The site on this target, a DUF1440 domain-containing protein from Bacteroidota, mixes charge with grease. Flexible, positively charged arginines lie among prolines and other nonpolar side chains, across both helices and loops. A binder has to cover the nonpolar surface without stranding polar groups that would otherwise be in water.

Target: MAASASDDFAHALISGLSGSVVLTLVHQAARQATPDAPRMDILGMRGLRKILSAADAPQPDHKTAYNITMAGDLLVNGLYYSLVGTGSDAWLRGAALGVAAGVGGVLLPGPMGLGNGPSNRTPQTQLMTVAWYTLGGLAAAGMSRLWSRLGKQ

Starting minibinder, 66 residues: SELKKKLELEDIEDEYELEADFHKSGFESFKKKNPGYSEEDLEKYKKGLEEIKEKYEKKLKEVEAR

Folding the sequences together gives this model.
């Protein structure tokens, strides 16, 4: 039975969200294991602060900001990783999306005025940043391919 | 190791700056909505900022003691 457009949308979205969950879990686990681990949550909260200031919106307290940032990161990364799609090229897309996001996470915070320390403290921090995002992209791709295989039965 | 301690201190510094920045920005937003804010409101803000400072000074001392 051929998949409908709405089935394809759900397939891609669930795959992207799976990748985002894996990224988040790996990021949090690494924080517990080593001080070299990237702190993308710090960069996210700095970004939230800049966005709210630019919109002339009220600033939340720190705890609320953290919760908004974590939820927003999960959703935004999930939507981003949904670009792995539903086709046979999901592995290539997942690797490319993950590497691009990881490299962006190393290079963009400085020019964006967020400070680059949280993703750049050591060479190992830079490597972990790229690696964690790449793992997320590959997890999204893996879910996409698993879903396709199960659906073809 | 000395590198591990340095990285932990950098983390504490970044977290302090972030929390303090949200607190300061929150008060600035409060002032926009409440232009007639009271001396009590200002004192609450100052107390909150001091509590943040004390929290992160404690964390810093804990790392230095190791």
């Amino acid at each position: 039975m051929a998949a409908s457009a709405s089935d394809d949308f759900a397939h891609a979205l669930i795959s992207g969200l799976s990748g985002s969950v894996v990224l988040t879990l790996v990021h949090q686990a690494a924080r517990q294991a080593t001080p070299d681990a990237p702190r993308m949550d710090i960069l996210g909260m700095r970004g939230l602060r800049k966005i709210l200031s630019a919109a002339d919106a009220p600033q939340p307290d720190h705890k609320t900001a953290y919760n908004i940032t974590m939820a927003g990161d999960l959703l935004v990364n999930g939507l981003y990783y949904s670009l792995v799609g539903t086709g046979s090229d999901a592995w290539l897309r997942g690797a490319a999306l993950g590497v691009a996001a990881g490299v962006g996470g190393v290079l963009l915070p400085g020019p964006m005025g967020l400070g680059n320390g949280p993703s750049n403290r050591t060479p190992q921090t830079q490597l972990m940043t790229v690696a964690w995002y790449t793992l997320g992209g590959l997890a999204a791709a893996g879910m996409s391919r698993l879903w396709s295989r199960l659906g073809k039965q | 190791s000395e590198l591990k301690k340095k990285l932990e201190l950098e983390d504490i510094e970044d977290e302090y700056e972030l929390e303090a920045d949200f607190h300061k920005s929150g008060f600035e937003s409060f002032k926009k909505k409440n232009p007639g804010y009271s001396e009590e409101d200002l004192e609450k803000y100052k107390k909150g900022l001091e509590e943040i400072k004390e929290k992160y000074e404690k964390k810093l001392k804990e790392v230095e003691a190791r």

All structures and binding effects here are computed predictions, not measurements. Every edit falls on the binder's first helix, which lies along the site. Each variant is built on and compared with the template, meaning the best design so far.

## Variant 1: Ser29 to Asn

The predicted binding outcome for Ser29 to Asn, with the starting template as the point of comparison, is a gain. Ser29 only grazes target Pro58. The longer Asn rests against that proline and hydrogen-bonds to the backbone of target Gln59, so the extra reach likely helps, although binder Leu18 loses contact with target Arg46. Asn29 joins the template.

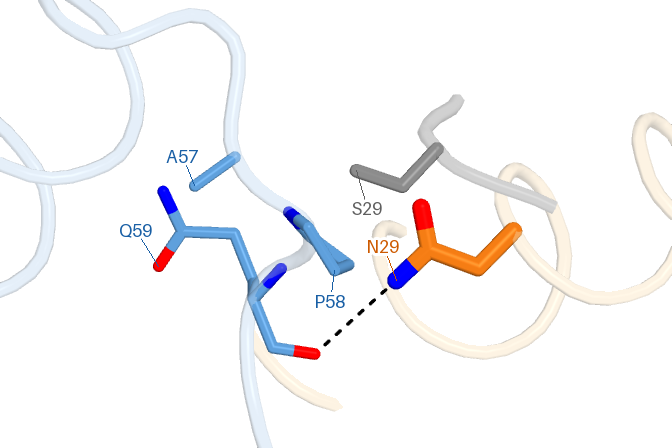
Ser29 to Asn beside target Pro58 and Gln59, with the old side chain gray, the new one orange and target residues blue. Throughout, dashed lines are the polar contacts of just the one model drawn; only those that persist from model to model count as bonds in the text.

## Variant 2: Ser25 to Gly

Checked in silico, Ser25 to Gly looks like a wash. Ser25 hydrogen-bonds to target Arg49 and lies against Gln59, whereas Gly only brushes Gln59. Binder Asn29 also loses its hydrogen bond. Binder Asp21 gains a salt bridge to Arg49, which may compensate. The template keeps Ser25.

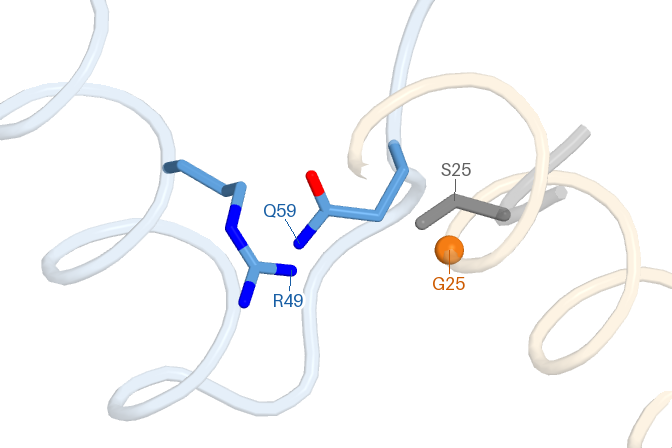
Ser25 to Gly near target Arg49 and Gln59.

## Variant 3: Glu19 to Gln, Phe22 to Asn

Carrying Glu19 to Gln and Phe22 to Asn, the design is predicted to bind far more weakly than the template. Glu19 leans on target His62, while the Phe22 ring nestles among target Arg49, Pro60, Asp61, His62 and Ala65. The variant has no reliable placement on the target. Losing the ring is a plausible cause, but the edits are not separated, and both are dropped.

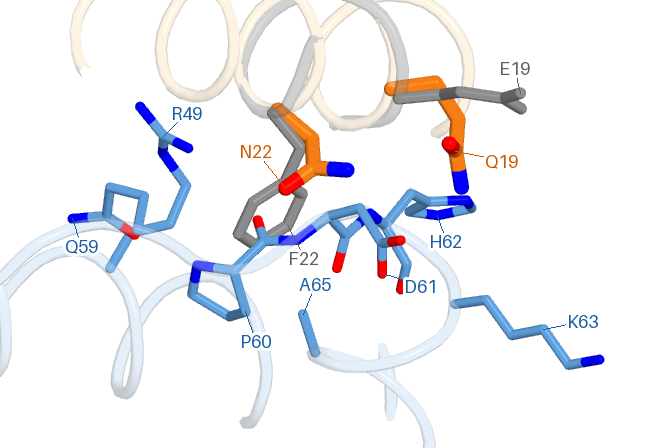
Glu19 to Gln and Phe22 to Asn, overlaid on the template's pose near target Arg49, Pro60, His62 and Ala65.

## Variant 4: Glu10 to Ser

Against the template, the predicted outcome for Glu10 to Ser is a large loss. In the template, Glu10 forms a salt bridge with target Arg121. Ser, short and neutral, makes no lasting contact. A new bridge from binder Lys32 to target Asp56 does not rescue the variant, suggesting that the pairing with Arg121 matters more. Glu10 stays.

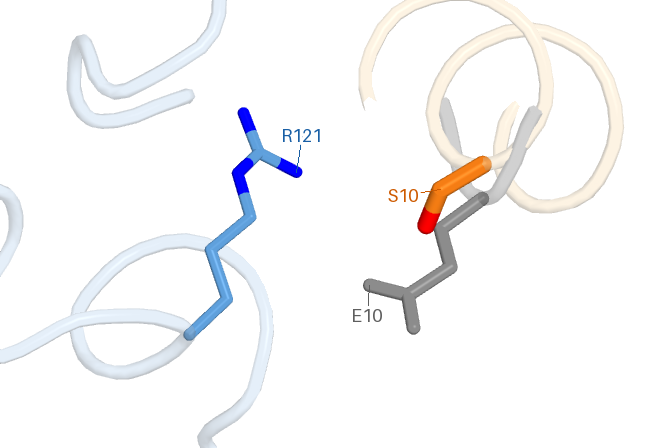
Glu10 to Ser beside target Arg121.

## Variant 5: Asp14 to Val

Modelled, Asp14 to Val looks like a steep downgrade. Both side chains sit against target Ile42, but only Asp can form the salt bridge to target Arg46. The charge appears to be worth more here than a greasier partner for Ile42. Asp14 stays.

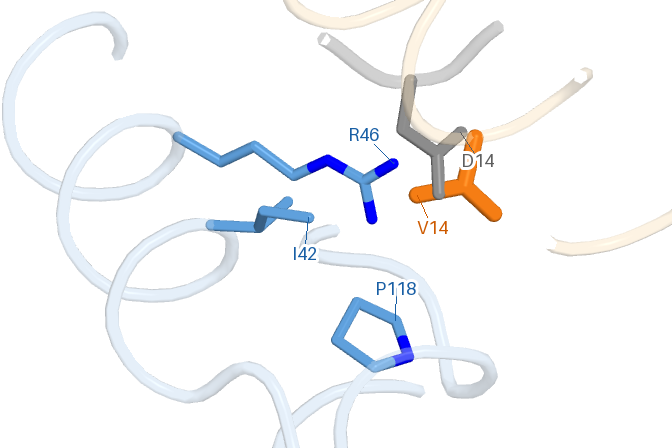
Asp14 to Val near target Ile42, Arg46 and Pro118.

## Variant 6: Leu7 to Phe, Asp21 to Gln

With Leu7 to Phe and Asp21 to Gln, the binder is expected to be much weaker than the template. Phe covers the same target residues as Leu (Pro35, Asp36, Arg121 and Thr122), though a backbone hydrogen bond to Arg121 disappears. Gln21 engages target Arg49 more closely than Asp does, adding a backbone hydrogen bond but giving up the negative charge. These contacts do not explain so large a drop. Neither edit is kept.

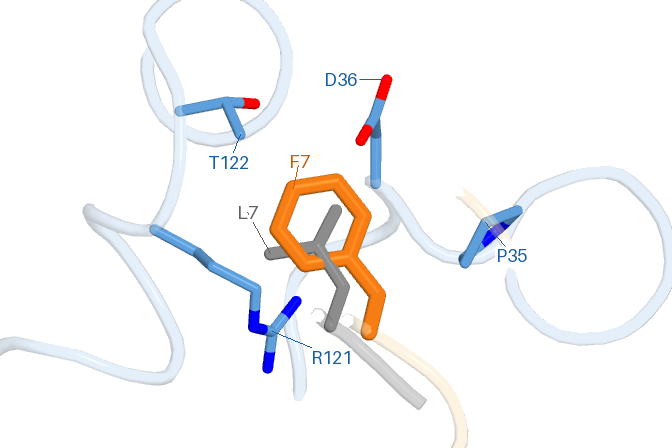
Leu7 to Phe among target Pro35, Asp36, Arg121 and Thr122.

## Variant 7: Leu7 to Gln, Glu15 to Trp

For Leu7 to Gln with Glu15 to Trp, the computed outcome is a large loss relative to the template. No dependable binding pose emerges. The pair puts a polar amide in Leu7's place by target Pro35, and a bulky ring in place of the acid that pairs with target Arg39. Either could be responsible, and the template is unchanged.

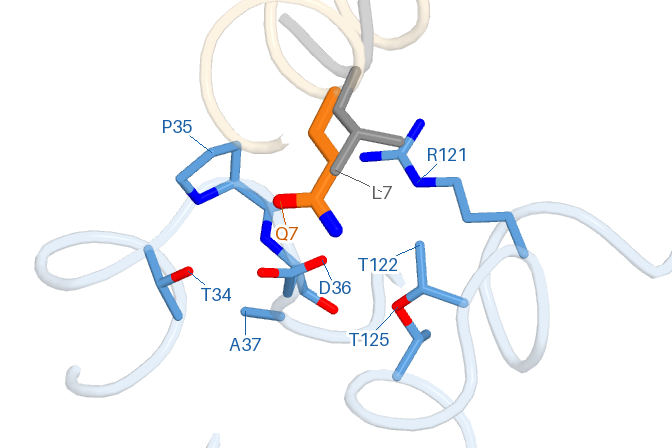
Leu7 to Gln, overlaid on the template's pose near target Pro35, Asp36, Arg121 and Thr122.

## Variant 8: Leu7 to Ala, Ser25 to Trp

In silico, Leu7 to Ala with Ser25 to Trp looks like an even trade. Ala7 keeps only its packing against target Arg121, but binder Leu3 picks up target Thr122 and binder Lys4 forms a salt bridge to target Asp36. Those neighbors may make up for the smaller side chain. Trp25 lies against target Gln59 without Ser's hydrogen bond to Arg49, and binder Asp11 loses its bridge to target Arg39. Neither edit is adopted.

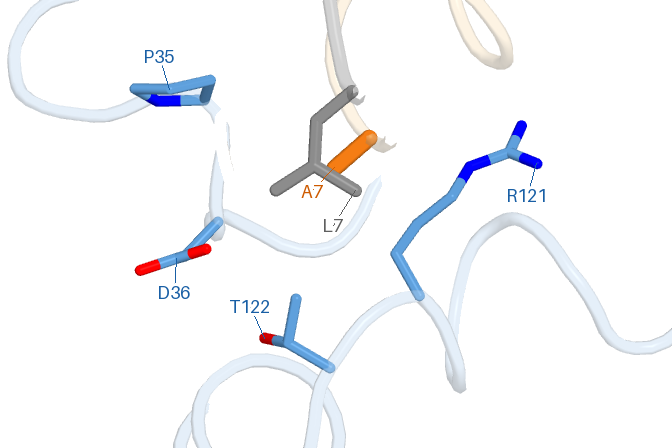
Leu7 to Ala among target Pro35, Asp36, Arg121 and Thr122.

## Variant 9: Glu15 to Thr

Carrying Glu15 to Thr, the design is predicted to be a weaker binder than the template. The salt bridge to target Arg39 goes, and the short, neutral Thr only skims Arg39 and Ile42. Binder Asp14 gains a bridge to target Arg121, apparently too little to offset this. Glu15 stays.

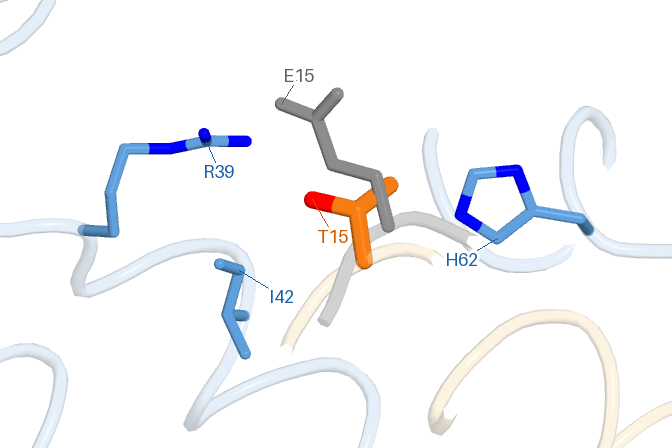
Glu15 to Thr near target Arg39, Ile42 and His62.

## Variant 10: Asp21 to Arg

Measured against the template only by computation, Asp21 to Arg is a large loss. Asp21 makes just glancing contact with target Arg49, yet the variant finds no convincing pose. Repulsion between the new arginine and the target's is a reasonable inference: a residue can matter through its charge while touching very little. Asp21 stays.

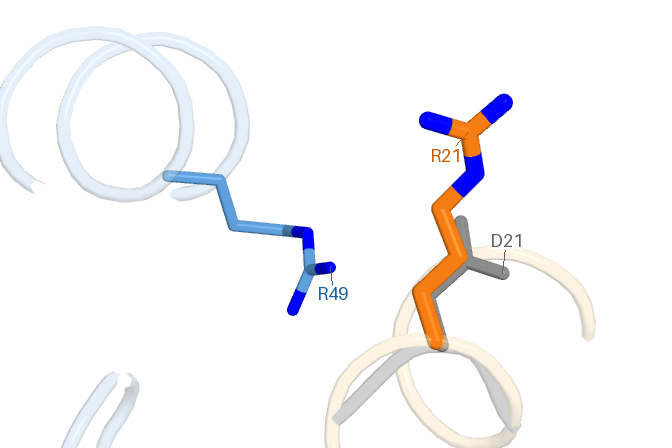
Asp21 to Arg, overlaid on the template's pose beside target Arg49.

## Variant 11: Lys4 to Glu, Gly26 to Leu

Checked by modelling, Lys4 to Glu with Gly26 to Leu looks like an upgrade. Glu4 rests on target Pro35 as Lys did, with a charge that may better suit an arginine-rich site. Gly26 has no stable contact, while Leu reaches target Asp61 and generally favors a helix more than Gly does. The credit cannot be divided, and both edits enter the template.

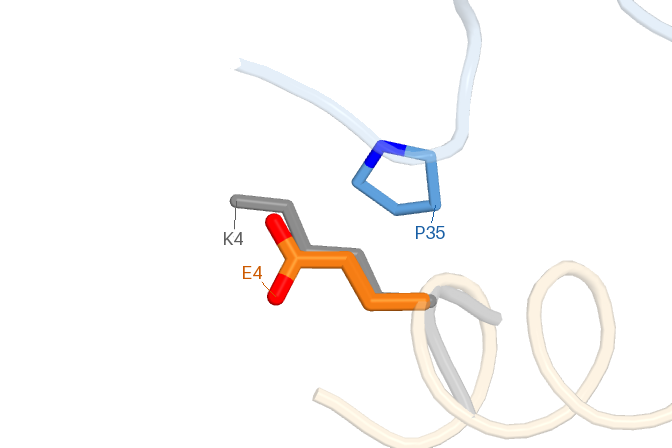
Lys4 to Glu beside target Pro35.

## Variant 12: Asp11 to Asn

With Asp11 to Asn, the binder is predicted to be stronger than the template. Asp11 forms salt bridges with target Arg39 and Arg121. Asn gives these up, but packs against and hydrogen-bonds to Arg121, and also bonds to the backbone of target Pro35. An amide can donate a hydrogen bond to a backbone carbonyl, which a carboxylate cannot, and this may explain the gain. Binder Glu10 and Asp14 also engage Arg121 more fully, while binder Leu7 loses its backbone hydrogen bond there. Asn11 is carried forward.

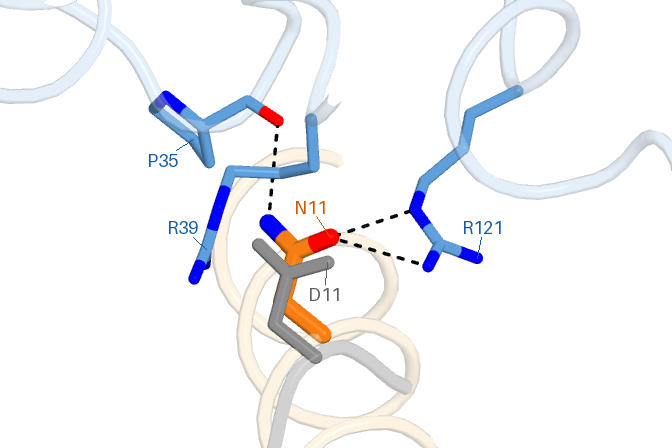
Asp11 to Asn among target Pro35, Arg39 and Arg121.

## Variant 13: Glu10 to Gln, Phe22 to Gln

The predicted outcome for Glu10 to Gln with Phe22 to Gln, relative to the template, is a large loss. Gln10 still lies against target Arg121, but a neutral hydrogen bond replaces the salt bridge. Gln22 touches target Arg49 and hydrogen-bonds to His62, leaving Pro60, Asp61 and Ala65 uncovered. Binder Asn11 also loses its bond to target Pro35. Either edit could account for the drop, and neither is kept.

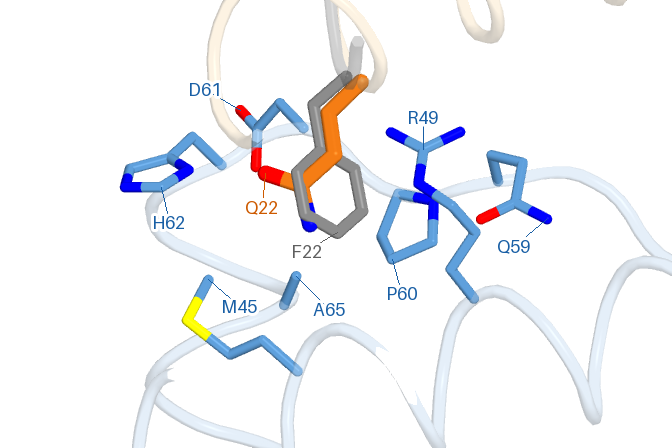
Phe22 to Gln near target Arg49, Pro60, Asp61, His62 and Ala65.

## Variant 14: Phe22 to Met

In silico, Phe22 to Met looks like a downgrade. Met keeps target Arg49, His62 and Ala65 and adds Met45, but lets go of Pro60 and Asp61. Binder Leu18 also slips off target Ile42. Nonpolar character alone seems insufficient, and a broad, rigid ring probably fits this patch better than a flexible chain. Phe22 stays.

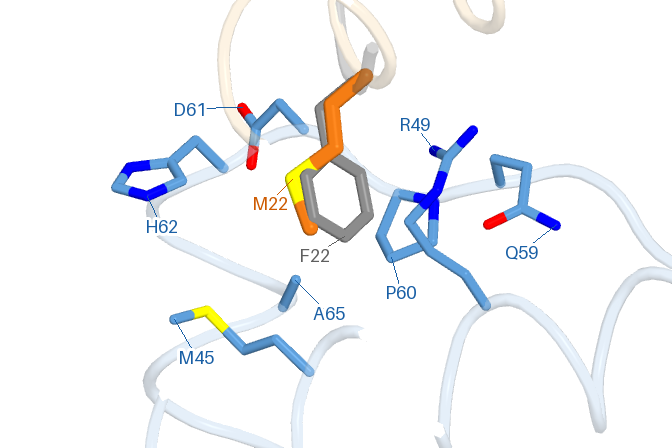
Phe22 to Met near target Met45, Arg49, Pro60, His62 and Ala65.

## Variant 15: Glu19 to Ile, Phe22 to Ile

Carrying Glu19 to Ile and Phe22 to Ile, the binder is expected to be weaker than the template. Ile19 leans on target His62 as Glu does. Ile22 holds target Arg49, Asp61 and His62 but misses Pro60 and Ala65, and binder Leu18 again loses target Ile42. This fits a preference for the ring, though the charge lost at position 19 may contribute. Both edits are dropped.

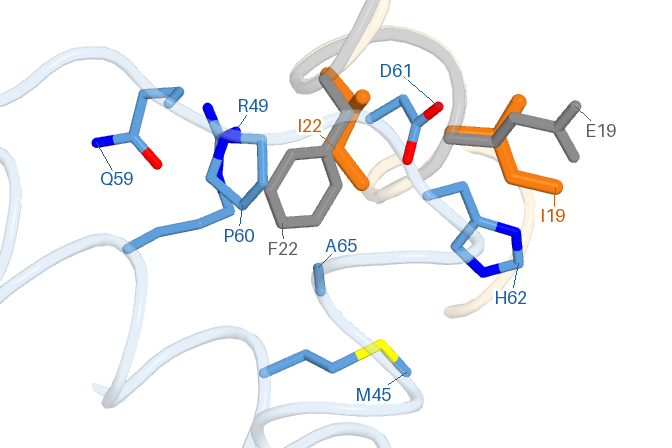
Glu19 to Ile and Phe22 to Ile near target Arg49, Pro60, Asp61, His62 and Ala65.

## Variant 16: Glu10 to Trp, Asp21 to Tyr

For Glu10 to Trp with Asp21 to Tyr, the computed outcome against the template is a large loss. The variant has no trustworthy pose. Aromatic rings can stack on arginine, but here they displace Glu10's salt bridge to target Arg121 and the acid near target Arg49. Lost charge, added bulk or both may be at fault. The template stands.

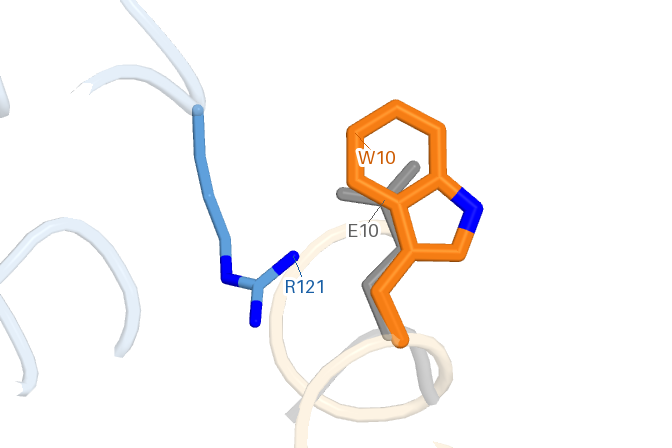
Glu10 to Trp, overlaid on the template's pose beside target Arg121.

## What this target wants

The best design is variant 12, which carries Lys4 to Glu, Asp11 to Asn, Gly26 to Leu and Ser29 to Asn. It is predicted to bind far better than the start, through a confidently modelled interface.

Final design: SELEKKLELENIEDEYELEADFHKSLFENFKKKNPGYSEEDLEKYKKGLEEIKEKYEKKLKEVEAR

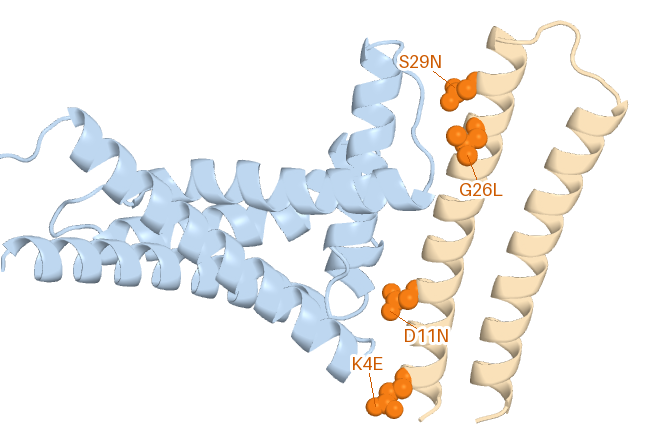
The whole final complex, with the target pale blue, the binder pale orange and side chains that differ from the start as orange spheres.

The predictions favor a helix that meets the target's arginines with acids: binder Glu10 for Arg121, Asp14 for Arg46 and Arg121, Glu15 for Arg39, and Asp21 near Arg49. They favor amides where target backbone is within reach, with binder Asn11 at Pro35 and Asn29 at Gln59, even at the price of salt bridges at position 11.

For packing, they favor binder Phe22 over every replacement tried, its ring spanning target Arg49, Pro60, Asp61, His62 and Ala65. Binder Leu18 covers target Ile42 and Met45 but is never edited. Binder Leu7 covers the loops around target Pro35 and Thr122, though Ala is tolerated alongside Trp25. Binder position 25 appears permissive, and Glu4 and Leu26 are supported only as a pair.

On the binder, the predictions argue against removing the acids at 10, 14 and 15, placing a positive charge at 21, or trading the ring at 22 for a smaller or polar side chain.